# Substitutions in a minibinder against a bis(5'-nucleosyl)-tetraphosphatase

The starting design is a 63-residue minibinder that lays two helices against a largely helical patch of the symmetrical bis(5'-nucleosyl)-tetraphosphatase from Actinomycetota.

Target sequence: MGVDRQAALTAVRERLSAESAAHSERVAVMAKRIAEAYALDAEEAYLGGLLHDWARDMSGEDLLREARLLGLPVTEADERVPYLLHAPVGARLLRREFPGLSESVLESIATHTCGAPQMSELAMAVFVADSIEPGRTHASASVLRAAVGALPLRELFVRTYADGLRHLVETRRPMHPQTLKTWNWIADGGAFS

Starting binder: MGEIRVIEVPYRNSKGEPAVLRIEFEDTPEGKRAAIVRFIDLAFEDPGLNAEVFERFLAKLRQ

This is the structural model for those sequences.
Amino acid sequence: MGVDRQAALTAVRERLSAESAAHSERVAVMAKRIAEAYALDAEEAYLGGLLHDWARDMSGEDLLREARLLGLPVTEADERVPYLLHAPVGARLLRREFPGLSESVLESIATHTCGAPQMSELAMAVFVADSIEPGRTHASASVLRAAVGALPLRELFVRTYADGLRHLVETRRPMHPQTLKTWNWIADGGAFS
Amino acid sequence: MGEIRVIEVPYRNSKGEPAVLRIEFEDTPEGKRAAIVRFIDLAFEDPGLNAEVFERFLAKLRQ
Repeated sequence: MGVDRQAALTAVRERLSAESAAHSERVAVMAKRIAEAYALDAEEAYLGGLLHDWARDMSGEDLLREARLLGLPVTEADERVPYLLHAPVGARLLRREFPGLSESVLESIATHTCGAPQMSELAMAVFVADSIEPGRTHASASVLRAAVGALPLRELFVRTYADGLRHLVETRRPMHPQTLKTWNWIADGGAFS
Repeated sequence: MGEIRVIEVPYRNSKGEPAVLRIEFEDTPEGKRAAIVRFIDLAFEDPGLNAEVFERFLAKLRQ
């Protein structure tokens, strides 16, 4: 049982703001392109990209409430900065909304903000797509986008992740403990194991 | 050990000034990958190293 692409597109457009839906559609197309370049499941990548921001427009209070009702871990960092919860909360809500979604697609959605140690290549593709879709205007995004197919996916992912960390440091944003775990896994060479 | 190659690509830096990208690398699959990584790392510090310059660099790398 798969998920009908058109039904998912309609649901995203109904659920999200016009701006967030347009971003999600650009990520879907970019994730599919990345999957094609690296011989991954292009349909799963498309769906991961399309649905990745399902909980994007939820308030911080609603995200915390839903995470607790769903039995998700809620750290002190999440209580201070709940917006990152939209990744794992979104994945859990989508499991119920679209029972035909594969665990691989749900994983890619759950990890699209902070990543995770041992994340799959499908999850890497969705992460990269979110960072480099054509609406991203910063200069590093354009070079990373041009590098699709020119580097192995895992190299592209590591460079994309590092770019995101540099942005966090430059803008003095809080670092979630999950982000530190993912980066330490990368630093230990885990993305290439 | 492979032959050492040098690629030079003229470009305009972030201040709009003429500049030349210069990357030395070993002519092996591993050395070519390292050269691409080197370009990306330099581009993080210099927005003048954009996608158009990258494509010209890649064209030379593939020769």

Along the binder's first helix, Arg33 meets target Pro152, Ile36 meets Ala150 and Leu151, and Phe39 and Ala43 rest on Val143. Binder Ile40 touches target Arg159, which also forms a salt bridge with binder Asp41. Binder Phe44 lies among target Ser140, Leu144, Asp163 and Arg166. From the second helix, Ala51 meets target Ser142, Phe54 covers Val143, Ala146 and Ala147, and Leu58 reaches Ala150.

Every structure and outcome here comes from computation, not from a laboratory measurement. Each mutant is built on the best design so far, called the template, and compared with it.

## 1. Glutamate 55 to leucine

What happens when glutamate 55, on the second helix, becomes leucine?

Predicted affinity is essentially unchanged. Glu55 only grazes target Ala146, and Leu55 finds no lasting partner, so the position seems to contribute little. The starting design remains the template.

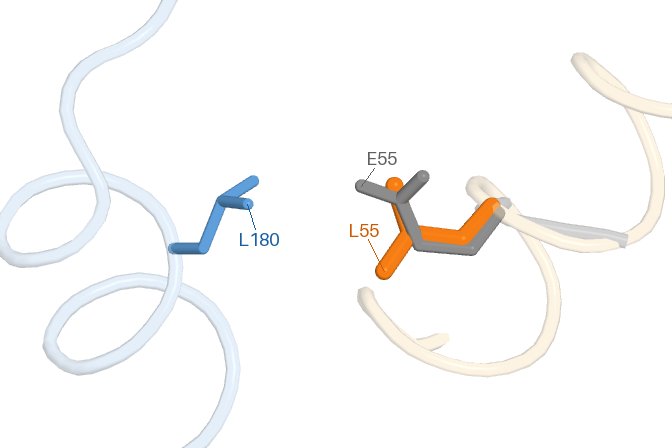
Glutamate 55 to leucine, with the old binder laid onto the new pose: old side chain gray, new one orange, and target Leu180 blue. In every panel, a dashed line is a polar contact in that particular model; only those that persist from model to model count as bonds in the text.

## 2. Phenylalanine 54 to methionine

How does the design respond to changing phenylalanine 54 to methionine?

The substitution is predicted to stabilize the complex. Phe54 spans target Val143, Ala146 and Ala147, whereas Met54 touches only Ala146, and binder Ile40 gains contact with target Leu144. A flexible chain may settle against this surface more easily than a rigid ring. The mutant becomes the template.

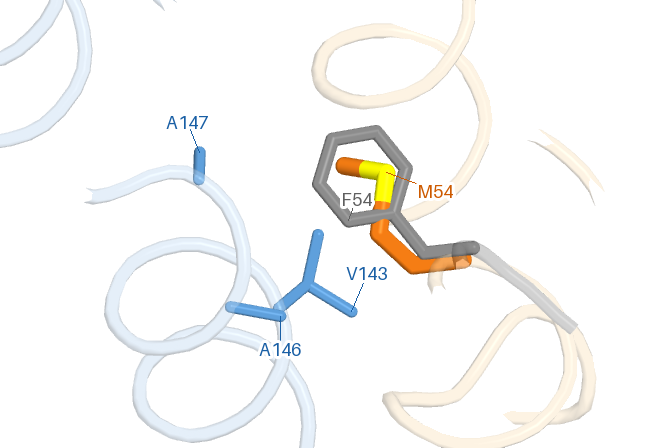
Phenylalanine 54 to methionine, beside target Val143, Ala146 and Ala147.

## 3. Phenylalanine 39 to leucine

On the first helix, what does changing phenylalanine 39 to leucine do?

Predicted affinity decreases sharply. Phe39 rests on target Val143, but with leucine the binder cannot be placed reliably. Leucine is also hydrophobic, so the ring's reach or flat shape is probably what matters. Phe39 stays.

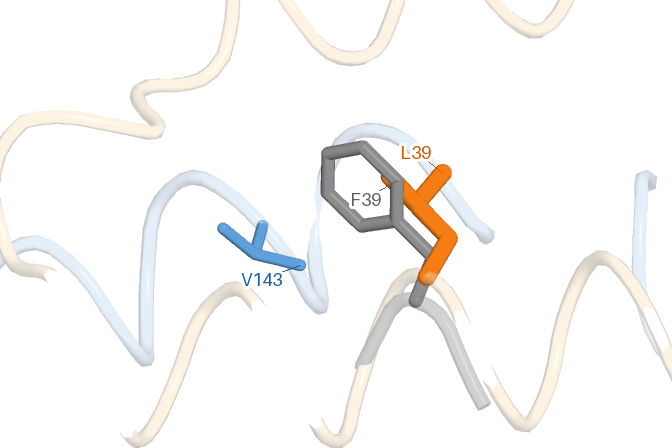
Phenylalanine 39 to leucine, with target Val143.

## 4. Alanine 51 to threonine

What follows from changing alanine 51 to threonine?

The mutant is expected to be a weaker binder. Ala51 sits against target Ser142, while the threonine version has no dependable pose. Its branched side chain may crowd a spot where the second helix runs close to the target. The template keeps alanine.

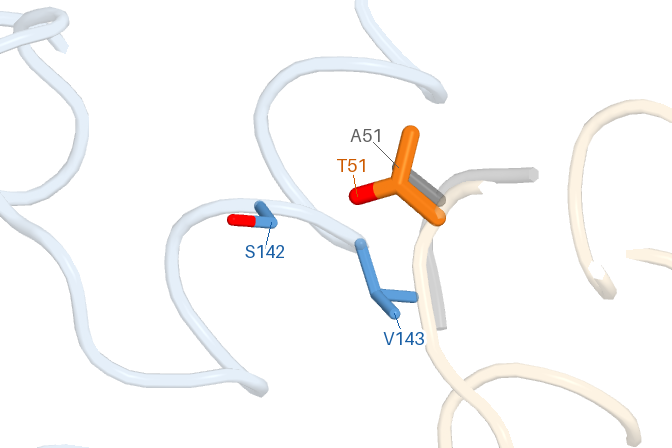
Alanine 51 to threonine, near target Ser142 and Val143.

## 5. Alanine 51 to leucine and glutamate 55 to leucine

How does the binder fare with leucine in place of both Ala51 and Glu55?

It comes out behind in the prediction and is set aside. In the template, Ala51 meets target Ser142 and Glu55 brushes Ala146; the mutant's placement is uncertain. Leu55 alone was neutral in the starting design, which casts suspicion on bulk at position 51, although this pair does not isolate it.

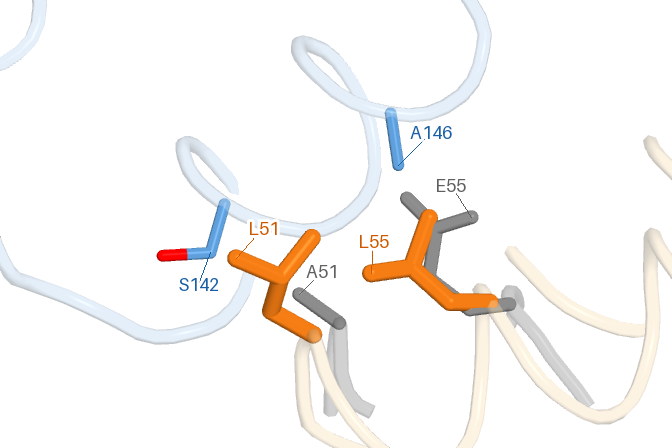
Alanine 51 and glutamate 55 each changed to leucine, with target Ser142 and Ala146.

## 6. Arginine 33 to threonine and alanine 43 to histidine

What is the joint effect of arginine 33 to threonine and alanine 43 to histidine, both on the first helix?

Predicted affinity increases greatly. Thr33 keeps the contact with target Pro152 but gives up the salt bridge that Arg33 makes to Glu155 in the template. Where Ala43 touches only target Val143, His43 also reaches Ala139 and Ser140. Binder Ile40 loses its contact with target Leu144.

The histidine's wider coverage is a plausible source of the gain, but this mutant alone cannot divide the credit. Both substitutions enter the template.

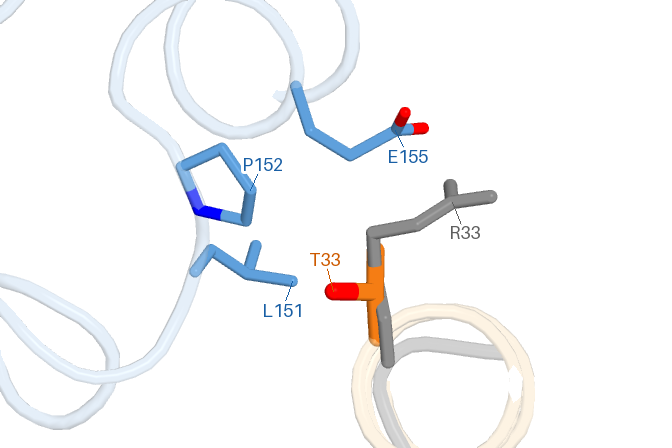
Arginine 33 to threonine, with target Leu151, Pro152 and Glu155.

## 7. Valine 37 to arginine

What does a positive charge do when valine 37, on the first helix, becomes arginine?

It is predicted to destabilize the complex. Val37 lies against target Glu155 and Arg159. Arg37 keeps those contacts and forms a salt bridge to Glu155, but it also brings its charge close to Arg159. Repulsion, extra bulk or both may outweigh the new pairing. Valine is retained.

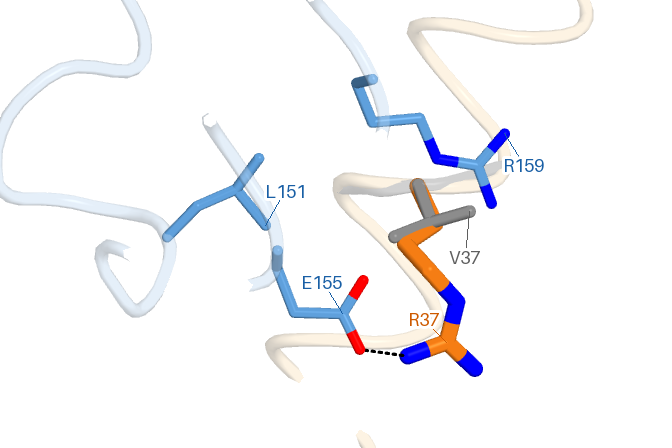
Valine 37 to arginine, with target Leu151, Glu155 and Arg159.

## 8. Leucine 58 to tyrosine

How does changing leucine 58 to tyrosine, on the second helix, compare with the template?

The prediction puts the mutant behind. Tyr58 keeps leucine's contact with target Ala150 and adds packing against Ala146 and a hydrogen bond to its backbone. Binder Met54 also gains target Val143. These added contacts do not explain the decline, and Leu58 stays.

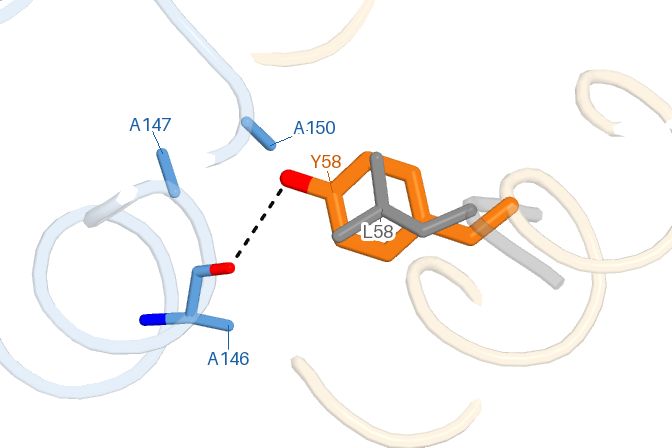
Leucine 58 to tyrosine, beside target Ala146, Ala147 and Ala150.

## 9. Histidine 43 to methionine

What results from changing histidine 43 to methionine?

A much weaker binder is expected. Met43 still touches target Ser140 and Val143 but loses Ala139. A flexible, nonpolar chain seems a poor substitute for a compact, polar ring at this partly polar site. The template is unchanged.

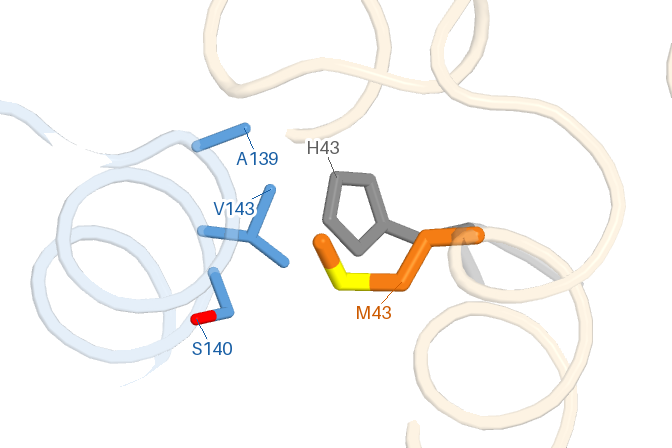
Histidine 43 to methionine, with target Ala139, Ser140 and Val143.

## 10. Glutamate 55 to leucine

With Thr33, His43 and Met54 in place, what does glutamate 55 to leucine do?

The mutant comes out about level in the prediction. Leu55 now rests on target Ala146, which glutamate only skims, yet the closer contact brings no clear benefit. This again suggests a peripheral position, and the template keeps Glu55.

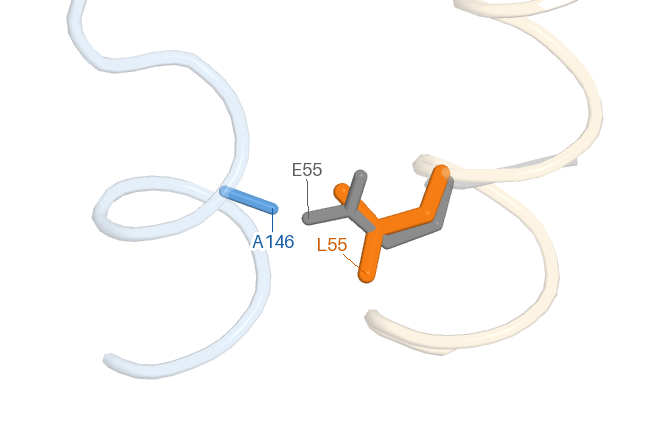
Glutamate 55 to leucine, next to target Ala146.

## 11. Histidine 43 to serine

How does the complex respond when histidine 43 becomes serine?

It is predicted to be strongly destabilized. His43 covers target Ala139, Ser140 and Val143, whereas the serine mutant yields no trustworthy arrangement. Serine is polar but short, so polarity alone apparently cannot replace the ring. His43 remains.

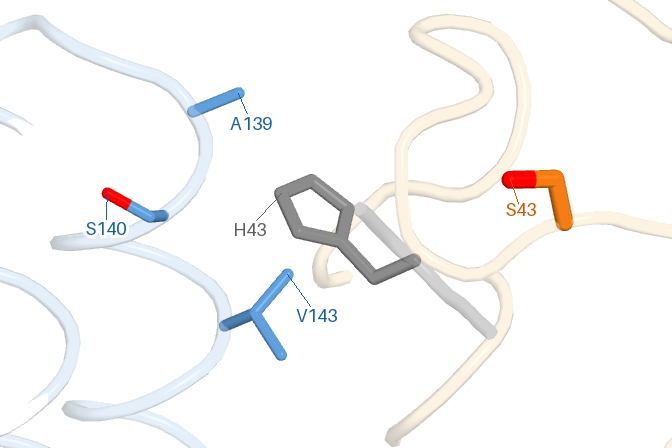
Histidine 43 to serine, with the mutant laid onto the earlier design's pose beside target Ala139, Ser140 and Val143.

## 12. Valine 37 to alanine and histidine 43 to alanine

What happens when valine 37 and histidine 43 both become alanine?

Predicted affinity decreases. Ala37 keeps target Arg159 but loses Glu155, and Ala43 keeps Val143 but loses Ala139 and Ser140. Elsewhere, binder Ile40 gains target Arg159 and binder Phe44 gains target Leu144, which may partly offset the lost packing. The cost cannot be assigned to either substitution alone, and neither is carried forward.

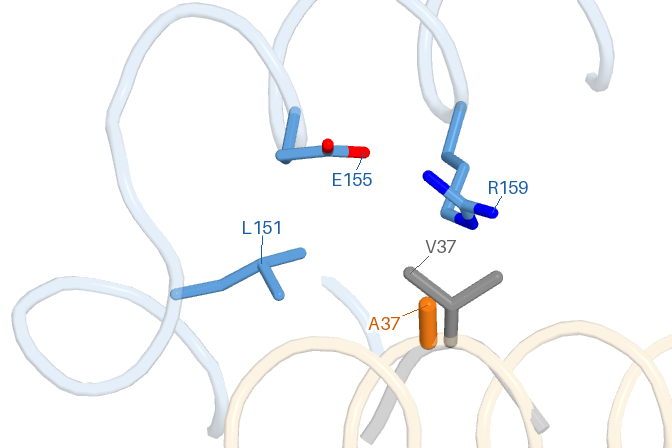
Valine 37 to alanine, with target Leu151, Glu155 and Arg159.

## 13. Histidine 43 to tyrosine

What is the effect of exchanging one ring for another, histidine 43 to tyrosine?

The mutant is expected to bind more weakly. Like histidine, Tyr43 touches target Ala139, Ser140 and Val143, and it adds a hydrogen bond to the Ser140 backbone. Keeping a ring may be why it loses less than methionine or serine, but the contacts do not show why it trails histidine. The template stands.

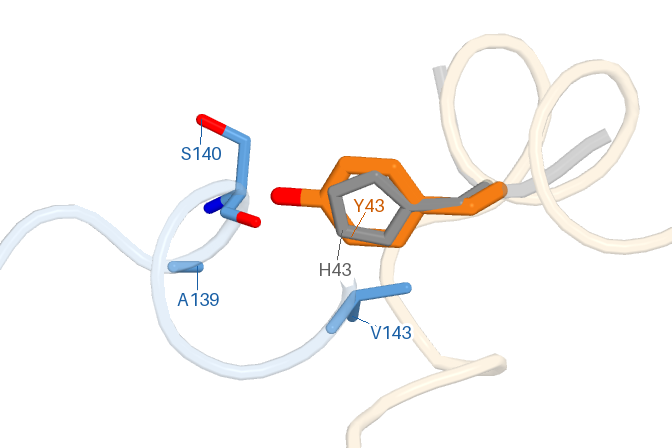
Histidine 43 to tyrosine, against target Ala139, Ser140 and Val143.

## 14. Alanine 51 to threonine

How does alanine 51 to threonine fare in a template that carries Thr33 and His43?

It comes out far behind in the prediction. Thr51 replaces alanine's packing against target Ser142 with a hydrogen bond to that residue's backbone. Binder Ile40 gains target Leu144, but binder Val37 and Met54 lose target Arg159 and Ala146, respectively. Changes on both helices suggest that the larger residue shifts how the whole binder sits. Ala51 is kept.

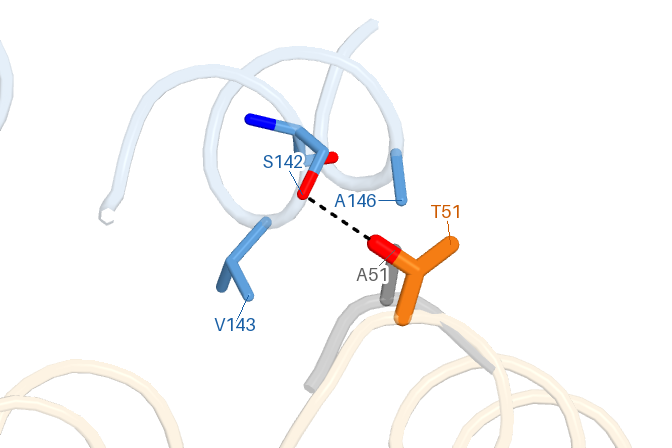
Alanine 51 to threonine, with target Ser142, Val143 and Ala146.

## 15. Phenylalanine 44 to tyrosine

On the first helix, what comes of changing phenylalanine 44 to tyrosine?

The mutant is expected to be a much stronger binder. Phe44 lies against target Ser140, Asp163 and Arg166. Tyr44 preserves the packing with Ser140 and Arg166 and makes a hydrogen bond to Asp163. The added hydroxyl probably gives that carboxylate a better partner than a bare ring edge can. This mutant becomes the template.

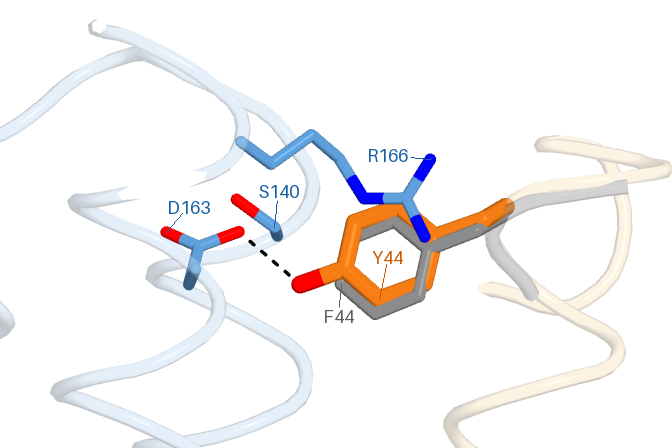
Phenylalanine 44 to tyrosine, among target Ser140, Asp163 and Arg166.

## 16. Valine 37 to tyrosine

What does the design do when valine 37 becomes tyrosine?

Its predicted affinity falls steeply. Tyr37 retains valine's contacts with target Glu155 and Arg159, adds Leu151 and hydrogen bonds to Glu155. Meanwhile binder Thr33 moves from target Pro152 to Glu155, and binder Ile40 gains target Arg159. The large ring may push this part of the helix out of its preferred position. Val37 stays.

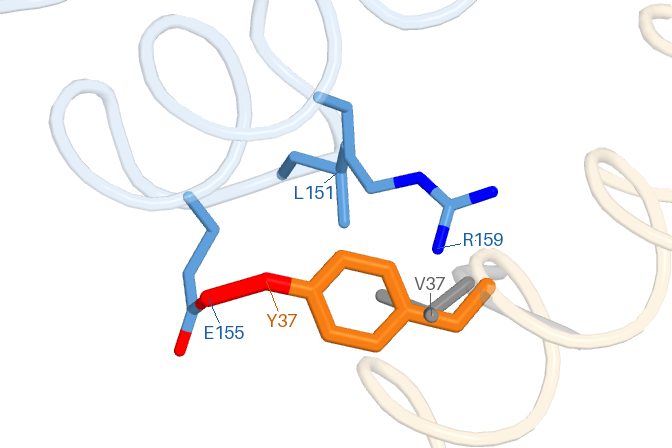
Valine 37 to tyrosine, with target Leu151, Glu155 and Arg159.

## 17. Leucine 58 to histidine

What is the outcome of changing leucine 58 to histidine?

The substitution is predicted to destabilize the complex. Both residues touch target Ala150, so the contacts alone give no reason. An aliphatic chain may suit alanine's methyl group better than a ring with polar atoms, which would also fit the tyrosine result. The template keeps Leu58.

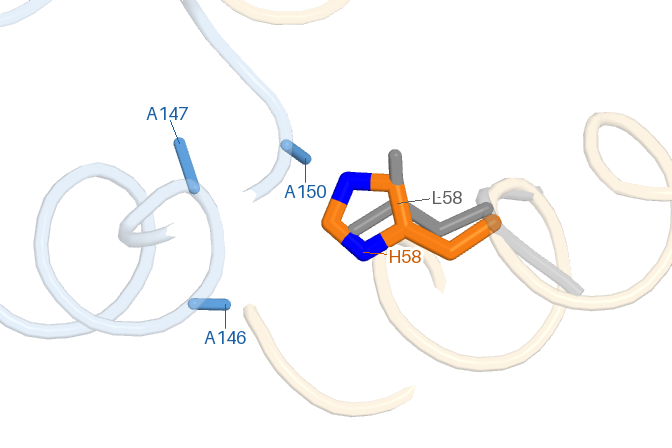
Leucine 58 to histidine, beside target Ala146, Ala147 and Ala150.

## What this target wants from a binder

The best design overall is mutant 15, which comes out far ahead of the start in the prediction. It carries arginine 33 to threonine, alanine 43 to histidine, phenylalanine 44 to tyrosine and phenylalanine 54 to methionine.

Final binder: MGEIRVIEVPYRNSKGEPAVLRIEFEDTPEGKTAAIVRFIDLHYEDPGLNAEVMERFLAKLRQ

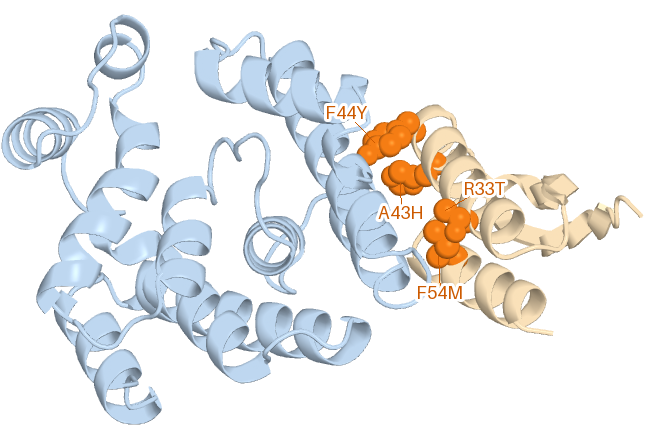
The whole final complex, with the target pale blue, the binder pale orange and the side chains that differ from the start as orange spheres.

On the first helix, the predictions favor rings matched to their surroundings: Phe39 on target Val143, His43 across Ala139, Ser140 and Val143, and Tyr44 against Ser140 and Arg166 with a hydrogen bond to Asp163. Position 37 does best with compact valine beside target Glu155 and Arg159. Binder Thr33 on target Pro152, Ile36 on Ala150 and Leu151, and the Asp41 salt bridge to Arg159 complete this face, though their separate contributions are untested.

On the second helix, the predictions favor small Ala51 against target Ser142, flexible Met54 on Ala146 and aliphatic Leu58 on Ala150. Position 55 accepts glutamate or leucine about equally.

They disfavor enlarging position 51, putting arginine or tyrosine at 37, placing polar rings at 58, trading Phe39 for leucine, and replacing His43 with methionine, serine or tyrosine. Extra polar bonds are no guarantee: new ones at 37, 43, 51 and 58 all accompany lower predicted affinity. The one favored at 44 comes from a small addition to a ring that already sits beside its partner.